# Editing a minibinder against TtgR

A phenylalanine on a helix of the HTH-type transcriptional regulator TtgR marked this binding site, a hydrophobic patch bordered by charged side chains. The starting design was a 66-residue helical minibinder. Nothing was measured: all structures and outcomes here came from computational prediction.

Target sequence: MRRTREDALKTRDQILDAAEVTFFEHGFSHTSLAQIAGHAGLTRGAIYGHFKNKCEVFNAMAERVKLPMEMLVTATFDPREADPLGRIRDLFMFCLAKAAIEPHSRRVFEVLFTKCEYTQDMAPVLERQRIAARDGRSRMELGLRNAIDKGQLPRELDTARAAGVMQMFLGGVLRHWLLDYGSVDLPRDAKLLADACIGMLKNSPALKRQEMPAE

Starting binder: MSERKKKDLKRQLRSFAKSISLFSDEDFREILKQYAKFLLEVYGDSDDLKELAEELIEELEEERRR

Computed backbone of the complex, before any changes:
């Protein structure tokens, strides 16, 4: 055995760490596997031992950063959770926290939101991001339904629309902040933004299911 | 005013600890500390709030071990 599983996982993380820096500095289009390898102190061949191409490296980088948030989503739809709306609020706040205070996550979010050019050669990245966004909305609907079942949100809430609006709201806040750090005072405004989002879920007529005509 | 911020900080940090209850012991501590650092920026990084956060993190880690 030339390599243990622990050694392989360590090398994989080295590649992803280098990719975060390299994609941040150059963007997706102007980053090569050779540049990533050079930053990691590895050969390009070592990268091919773990990843087929640049798109696979990018997708793995993005997935690694998102994993803790995906775990928090699970808490929102656990049927034994007494406060699913509280778990949803915590998830919203945590996403802002990761961007605001954790440099590795900030770099990845900045690349995802501001430094990707969606050309044909990025098609596998775009497809993975579309799937992840759809899965995220579907899981949030489960959390919203759990909150409805616990009496925290209106029974008539359109969970698909609400999940979509939440995703657009959070994404918009992050994107504007990452494009211009003065545009939003994160973290000062984070609590207000989270409360605004929760207020929409509780009180907005626009997020209620449309009633079918009686006839 | 300071008491309102302390109450809010405690509430949010306790709530968040529940959201990450299924994380490993190492990840729980690290993530909770990161979130506490964020909350201190939200409420103001006074010595009183920092001490409160540190004490509460230790309390939450002990409660988790039971």
């Amino acid at each position: 055995m030339r390599r243990t599983r622990e050694d392989a996982l360590k090398t994989r993380d080295q590649i992803l760490d280098a990719a975060e820096v390299t994609f941040f500095e150059h963007g997706f289009s102007h980053t090569s596997l050779a540049q990533i390898a050079g930053h990691a102190g590895l050969t390009r061949g070592a990268i091919y031992g773990h990843f087929k191409n640049k798109c696979e490296v990018f997708n793995a980088m993005a997935e690694r950063v998102k994993l803790p948030m995906e775990m928090l989503v699970t808490a929102t739809f656990d049927p034994r959770e007494a406060d699913p709306l509280g778990r949803i609020r915590d998830l919203f706040m945590f996403c802002l926290a990761k961007a605001a205070i954790e440099p590795h996550s900030r770099r990845v979010f900045e690349v995802l939101f501001t430094k990707c050019e969606y050309t044909q050669d990025m098609a596998p990245v775009l497809e993975r991001q579309r799937i992840a966004a759809r899965d995220g909305r579907s899981r949030m609907e489960l959390g919203l339904r759990n909150a409805i079942d616990k009496g925290q949100l209106p029974r008539e809430l359109d969970t698909a629309r609400a999940a979509g609006v939440m995703q657009m709201f959070l994404g918009g806040v992050l994107r504007h902040w990452l494009l211009d750090y003065g545009s939003v005072d994160l973290p000062r405004d984070a609590k207000l933004l989270a409360d605004a989002c929760i207020g929409m879920l509780k009180n907005s007529p626009a997020l209620k299911r449309q009633e079918m005509p009686a006839e | 005013m300071s008491e309102r911020k302390k109450k809010d900080l405690k509430r949010q940090l306790r709530s968040f600890a529940k959201s990450i209850s299924l994380f490993s012991d190492e990840d729980f501590r690290e993530i909770l500390k990161q979130y506490a650092k964020f909350l201190l920026e939200v409420y103001g990084d006074s010595d009183d709030l920092k001490e409160l956060a540190e004490e509460l993190i230790e309390e939450l880690e002990e409660e988790r071990r039971r």

The binder met that phenylalanine, Phe94, with Phe16 from helix 1 and with Ile31 and Tyr35 from helix 2. Each trial edited the best design so far, called the template. Below, residues numbered up to 66 are the binder's, and all higher numbers are the target's.

## Trial 1: Gln12→Glu, Glu54→Lys

Gln12 in helix 1 hydrogen-bonded to target Arg89, while Glu54 in helix 3 had no lasting target contact. The variant was predicted to bind better and became the template. Glu12 formed a salt bridge with Arg89, and Lys54 stayed off the interface. The new charge pair was the likelier cause, though neither edit was tried alone.

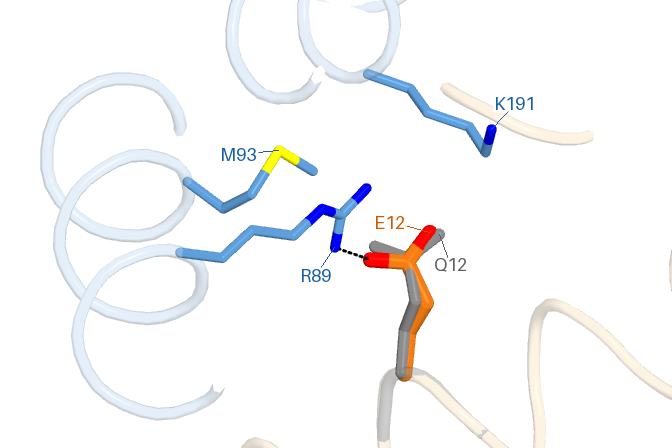
Gln12→Glu beside target Arg89, with the old side chain gray, the new one orange and target residues blue. Each close-up shows one of several predicted models, with close polar atoms joined by dashes; only those that persist from model to model count as bonds in the text.

## Trial 2: Ser19→Trp, Tyr43→Asp

Ser19 in helix 1 hydrogen-bonded to target Arg87 and Asp90, and Tyr43 in helix 2 rested against Lys191. This pair ranked far worse, and the binder could not be placed reliably. Tryptophan may have been too bulky for the serine's polar niche, while aspartate removed an aromatic packing surface.

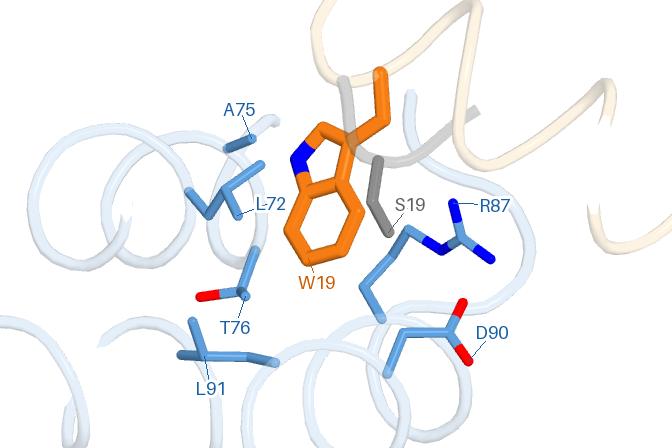
Ser19→Trp with target Leu72, Arg87 and Asp90.

## Trial 3: Ser19→Gln, Tyr35→Arg

Ser19, the partner of target Arg87 and Asp90, changed together with Tyr35, which covered Met93, Phe94 and Ala97. The edits were expected to reduce affinity sharply, and no dependable complex emerged. Glutamine is polar but was perhaps too long to reproduce serine's bonds, and arginine would have brought charge onto a hydrophobic surface.

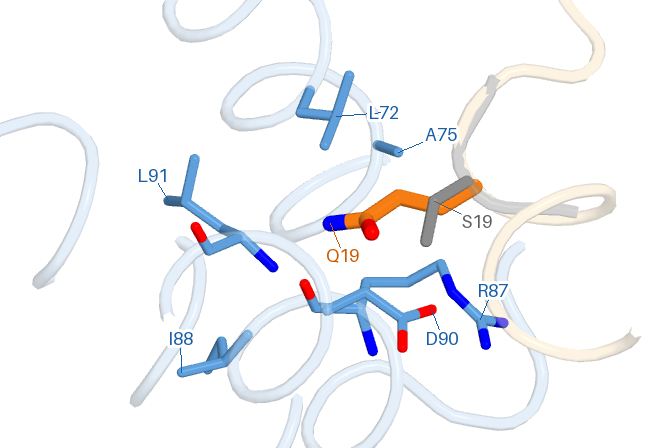
Ser19→Gln, overlaid on the template's pose, near target Arg87 and Asp90.

## Trial 4: Ile31→Trp, Phe38→Tyr

In helix 2, Ile31 touched target Phe94, and Phe38 sat in a pocket formed by Leu96, Ala97, Ala100, Ile101, Pro187 and Ala190. The modelled interaction got much weaker, leaving the binding mode uncertain. Either crowding by tryptophan or a hydroxyl in the nonpolar pocket could have been responsible.

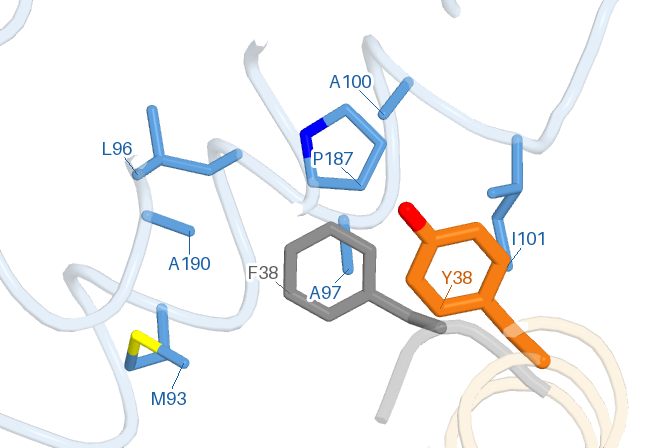
Phe38→Tyr, overlaid on the template's pose, among target Leu96, Ile101 and Pro187.

## Trial 5: Glu12→Asp, Ile20→Leu

Glu12 held the salt bridge to target Arg89, and Ile20, further along helix 1, leaned on Leu72. The variant was predicted to bind far worse. Leu20 still met Leu72, but Asp12 had no stable partner. Elsewhere, binder Arg11 came near the like-charged Lys191, and Tyr35 left Ala97. Aspartate, one methylene shorter than glutamate, probably could not reach Arg89.

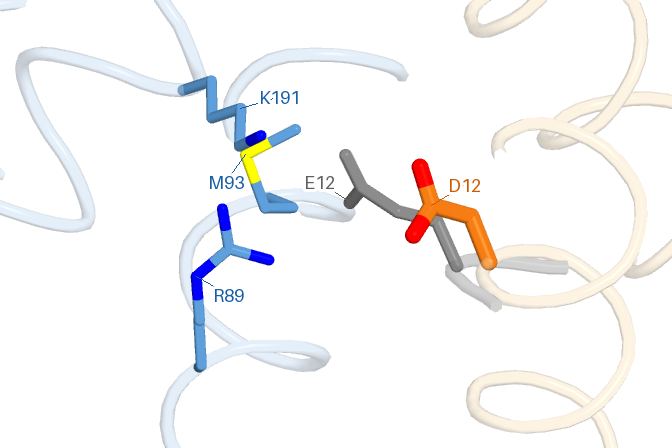
Glu12→Asp with target Arg89, Met93 and Lys191.

## Trial 6: Phe23→Ile, Lys37→Met, Leu39→Val

Phe23, in the loop after helix 1, lay on target Pro68, Met71 and Leu72. In helix 2, Lys37 grazed Ile101 and Leu39 grazed Met93. The combination was predicted to diminish binding greatly and gave no trustworthy placement. Losing the loop's broad aromatic ring was a plausible cause, though the other edits may have contributed.

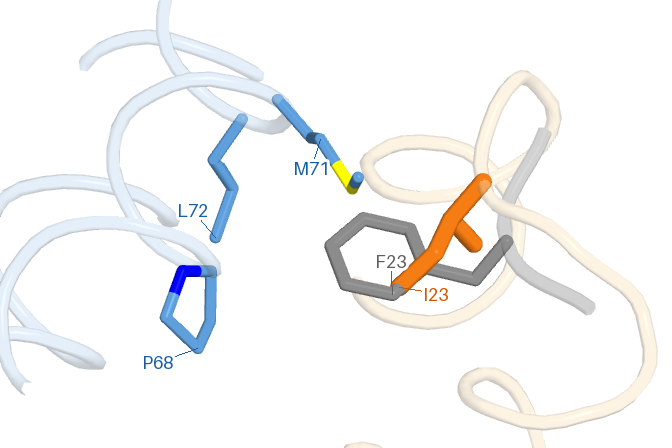
Phe23→Ile with target Pro68, Met71 and Leu72.

## Trial 7: Ile31→Asn, Lys37→Glu

Ile31 lay against target Phe94, while Lys37 only brushed Ile101. The modelled interaction got much stronger, and both edits were carried forward. Asn31 kept the Phe94 contact and hydrogen-bonded to Lys98, which also gained a bond from binder Gln34. Glu37 settled against Ile101, and Phe23 reached Phe94, although Phe16 and Ile20 lost their packing with Leu72. The pair probably suited this edge of the patch by offering Lys98 an acceptor and making its surroundings less positive.

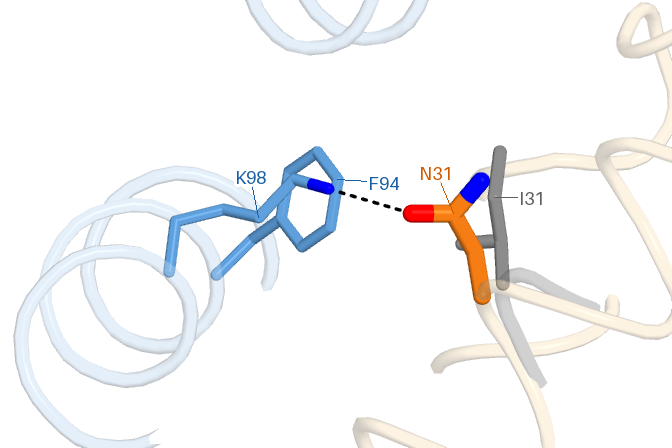
Ile31→Asn with target Phe94 and Lys98.

## Trial 8: Phe38→Asn, Leu39→Phe

Phe38 filled the target pocket around Ala97 and Pro187, and Leu39 scarcely reached Met93. The design ranked far below the template, with no well-defined bound arrangement. A small, polar asparagine likely left the pocket underfilled, and the larger residue at 39 may have disturbed the binder's own packing.

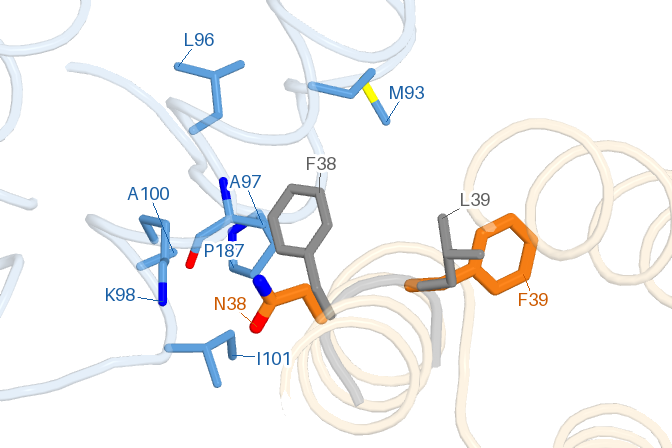
Phe38→Asn and Leu39→Phe, overlaid on the template's pose, near target Met93, Ala97 and Pro187.

## Trial 9: Phe16→Glu, Gln34→Ser, Tyr43→Gln

Phe16 contacted target Phe94, Gln34 hydrogen-bonded to Lys98, and Tyr43 lay along Lys191. Predicted affinity fell steeply, and the binder's position was unresolved. Glutamate may have been unwelcome between hydrophobic Phe94 and acidic Asp90, and serine may have been too short to reach Lys98.

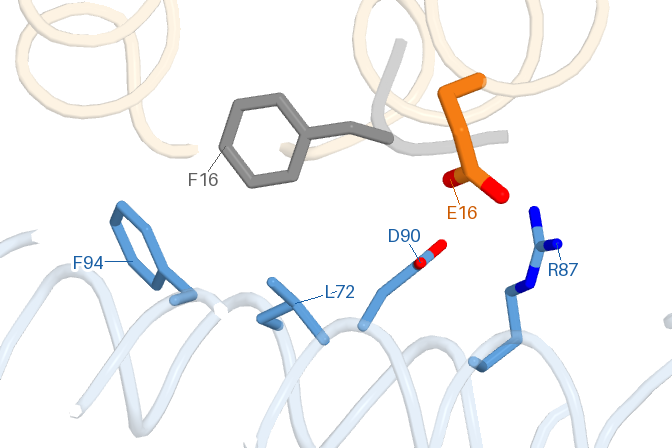
Phe16→Glu, overlaid on the template's pose, near target Asp90 and Phe94.

## Trial 10: Phe16→Met, Glu41→Ala

Phe16 rested on target Phe94, and Glu41 in helix 2 on Pro187. Predicted binding was essentially unchanged, so the template stayed. Met16 touched Asp90 and Phe94, and Ala41 kept Pro187. Ile20 and Phe23 gained packing with Leu72, but Glu12 approached the like-charged Asp90. Flexible, nonpolar methionine seemed an adequate substitute for the ring.

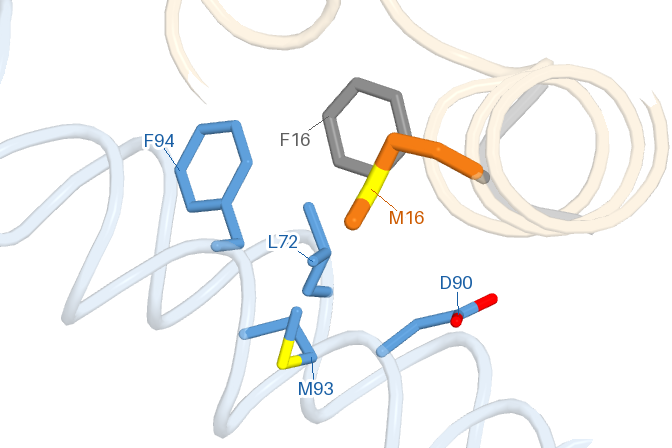
Phe16→Met with target Leu72, Asp90 and Phe94.

## Trial 11: Phe23→Leu, Glu41→Arg

Phe23 spanned target Pro68, Met71 and Phe94, and Glu41 touched Pro187. These edits were expected to reduce affinity substantially. Leu23 retained only Met71, and binder Ser19 lost its hold on Asp90, although Arg41 reached both Ile101 and Pro187. The smaller loop residue may have let helix 1 shift.

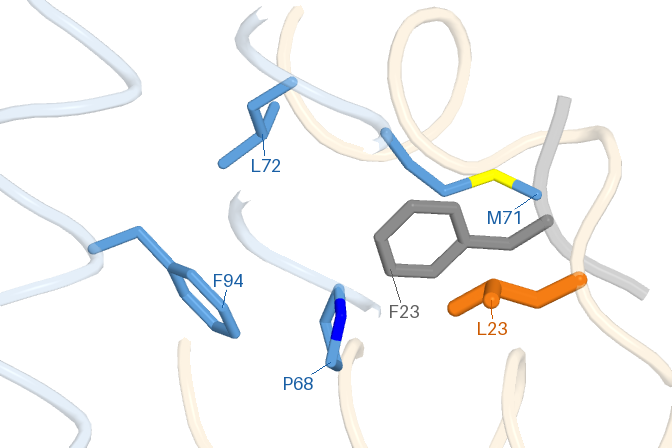
Phe23→Leu with target Pro68, Met71 and Phe94.

## Trial 12: Phe23→Leu, Leu39→Ile

The same edit to the ring over target Pro68, Met71 and Phe94 was paired with one at Leu39, which skimmed Met93. This variant was also predicted to bind far worse. Leu23 kept Pro68 and Met71 but not Phe94, and Ile39 remained marginal. Tyr35 lost Ala97, and Tyr43 lost Lys191. Two setbacks sharing leucine suggested a need for the ring, without isolating it.

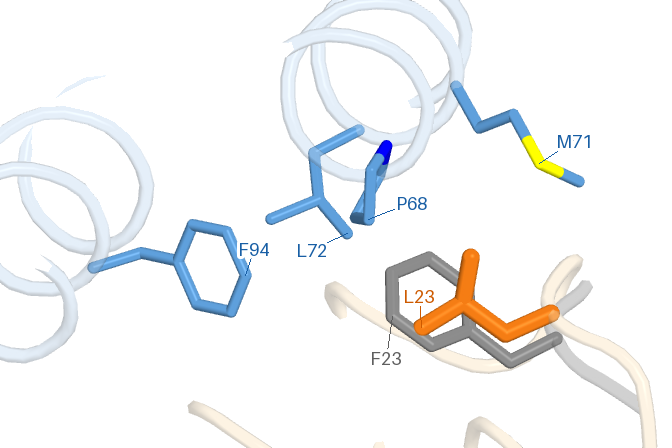
Phe23→Leu amid target Pro68, Met71, Leu72 and Phe94.

## Trial 13: Leu22→Tyr, Phe38→Val, Glu41→Arg

Loop residue Leu22 lightly touched target Met71 and Thr74, Phe38 occupied its pocket, and Glu41 adjoined Pro187. The modelled interaction became much weaker, with no reliable complex to inspect. Valine is hydrophobic but was probably too small for the pocket, though Arg41 had also appeared in an earlier setback.

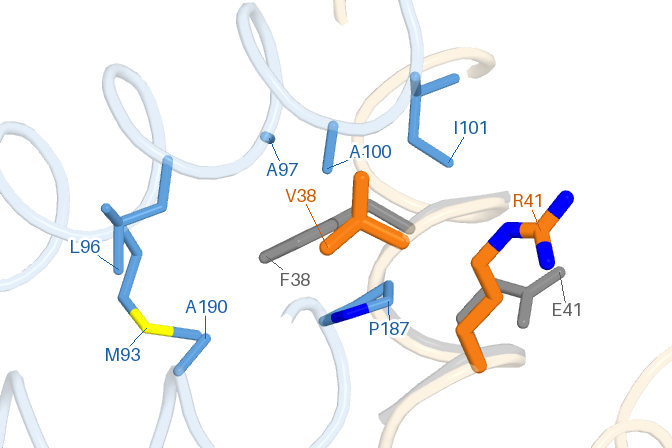
Phe38→Val and Glu41→Arg, overlaid on the template's pose, near target Ala97, Ile101 and Pro187.

## Trial 14: Phe16→Met, Ile20→Leu, Val42→Met

Phe16 met target Phe94, Ile20 hardly reached Leu72, and Val42 in helix 2 sat on Pro187. The set was predicted to boost binding and became the template. Met16 contacted Asp90 and Phe94, and Leu20 packed against Phe94 as Phe23 left it. Met42 kept Pro187 and took over Lys191 from Tyr43. Since Met16 had appeared in a neutral variant and Leu20 in a poor one, the gain may have come from Met42's longer reach or from the combined repacking.

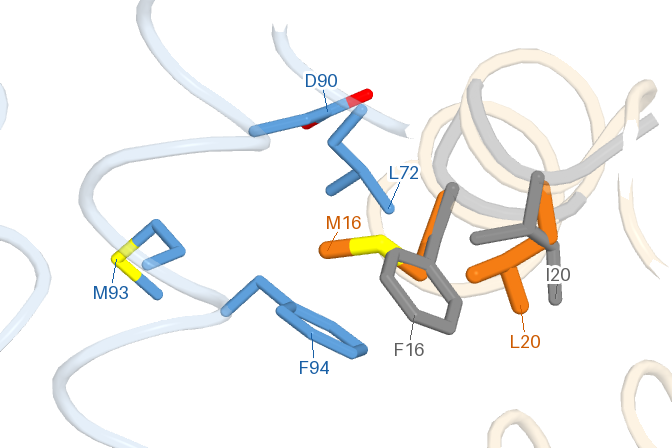
Phe16→Met and Ile20→Leu with target Leu72, Asp90 and Phe94.

## Trial 15: Gln34→Ala, Phe38→Tyr

Gln34 hydrogen-bonded to target Lys98 and touched Glu102, while Phe38 filled the nonpolar pocket. The variant ranked far worse. Ala34 merely grazed Ile101. Tyr38 stayed in the pocket and hydrogen-bonded to the backbone of Leu186, but lost Pro187. The new bond apparently did not repay the cost of accommodating a hydroxyl, losing the glutamine's contacts, or both.

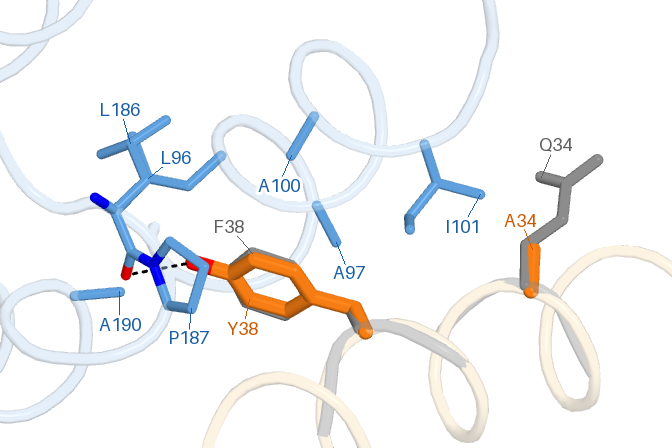
Phe38→Tyr and Gln34→Ala with target Ile101, Leu186 and Pro187.

## Trial 16: Glu41→Gly, Arg64→Lys

Glu41 bordered target Pro187, and Arg64 in helix 3 had no persistent target contact. Expected affinity stayed about level, and the edits were not kept. Gly41 only just reached Pro187, while Gln34 gained a contact with Ile101. The glutamate side chain thus seemed to contribute little.

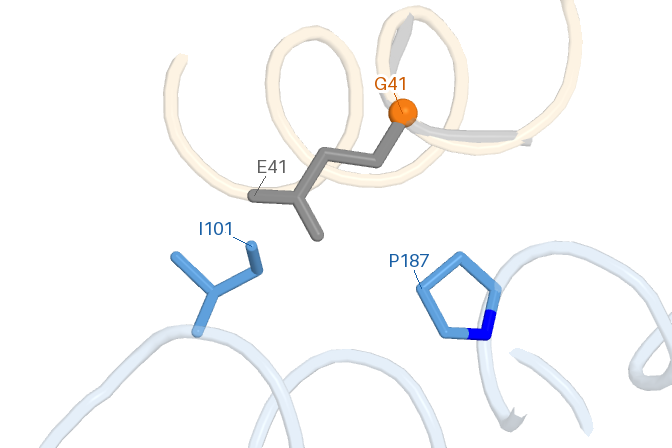
Glu41→Gly with target Ile101 and Pro187.

## Trial 17: Met16→Arg, Ser19→Trp

Met16 lay against target Asp90 and Phe94, and Ser19 touched Leu72 while bonding to Arg87 and Asp90. The pair was predicted to diminish binding severely, and no credible placement was found. Arginine might have paired with Asp90, but charge beside Phe94 and bulk in the serine's niche probably outweighed any benefit.

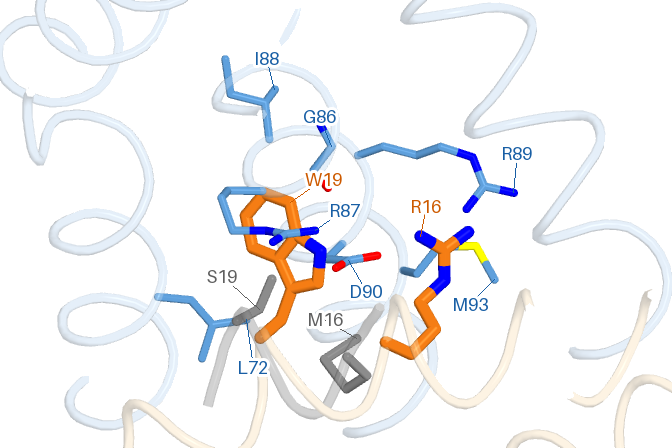
Ser19→Trp and Met16→Arg, overlaid on the template's pose, near target Leu72, Arg87 and Asp90.

## What the predictions favored

The best design came from trial 14 and was predicted to bind far better than the start, with a confidently modelled interface. It carried Gln12→Glu, Phe16→Met, Ile20→Leu, Ile31→Asn, Lys37→Glu, Val42→Met and Glu54→Lys.

Final binder: MSERKKKDLKRELRSMAKSLSLFSDEDFRENLKQYAEFLLEMYGDSDDLKELAKELIEELEEERRR

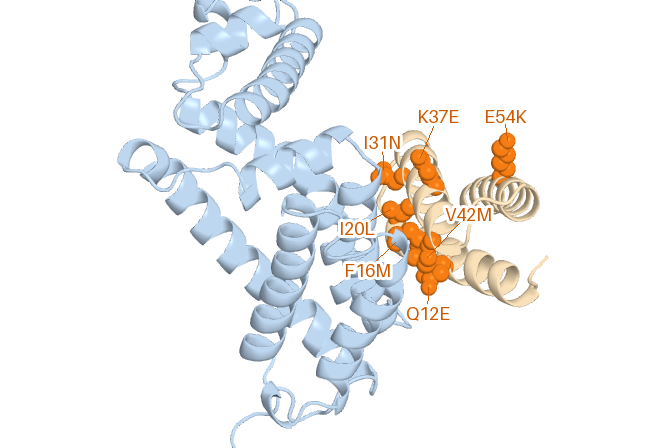
The final complex, with the target pale blue, the binder pale orange and side chains that differ from the start as orange spheres.

Because edits always came in groups, preferences at single positions remained inferences. The predictions favored three aromatic anchors on the binder: Phe38 in the pocket around target Ala97 and Pro187, Phe23 on Pro68 and Met71, and Tyr35 on Met93 and Ala97. Nonpolar residues at 16 and 20 suited Phe94, and methionine at 42 suited Pro187 and Lys191.

At the polar border, they favored a glutamate at 12 long enough to reach target Arg89, small serines at 15 and 19 for Arg87 and Asp90, and amides at 31 and 34 for Lys98, accompanied by glutamate at 37. Position 41 tolerated small residues. The predictions argued against bulk at 19, charge at 16 or 35, shorter side chains at 12 or 34, and every tested replacement of Phe23 or Phe38.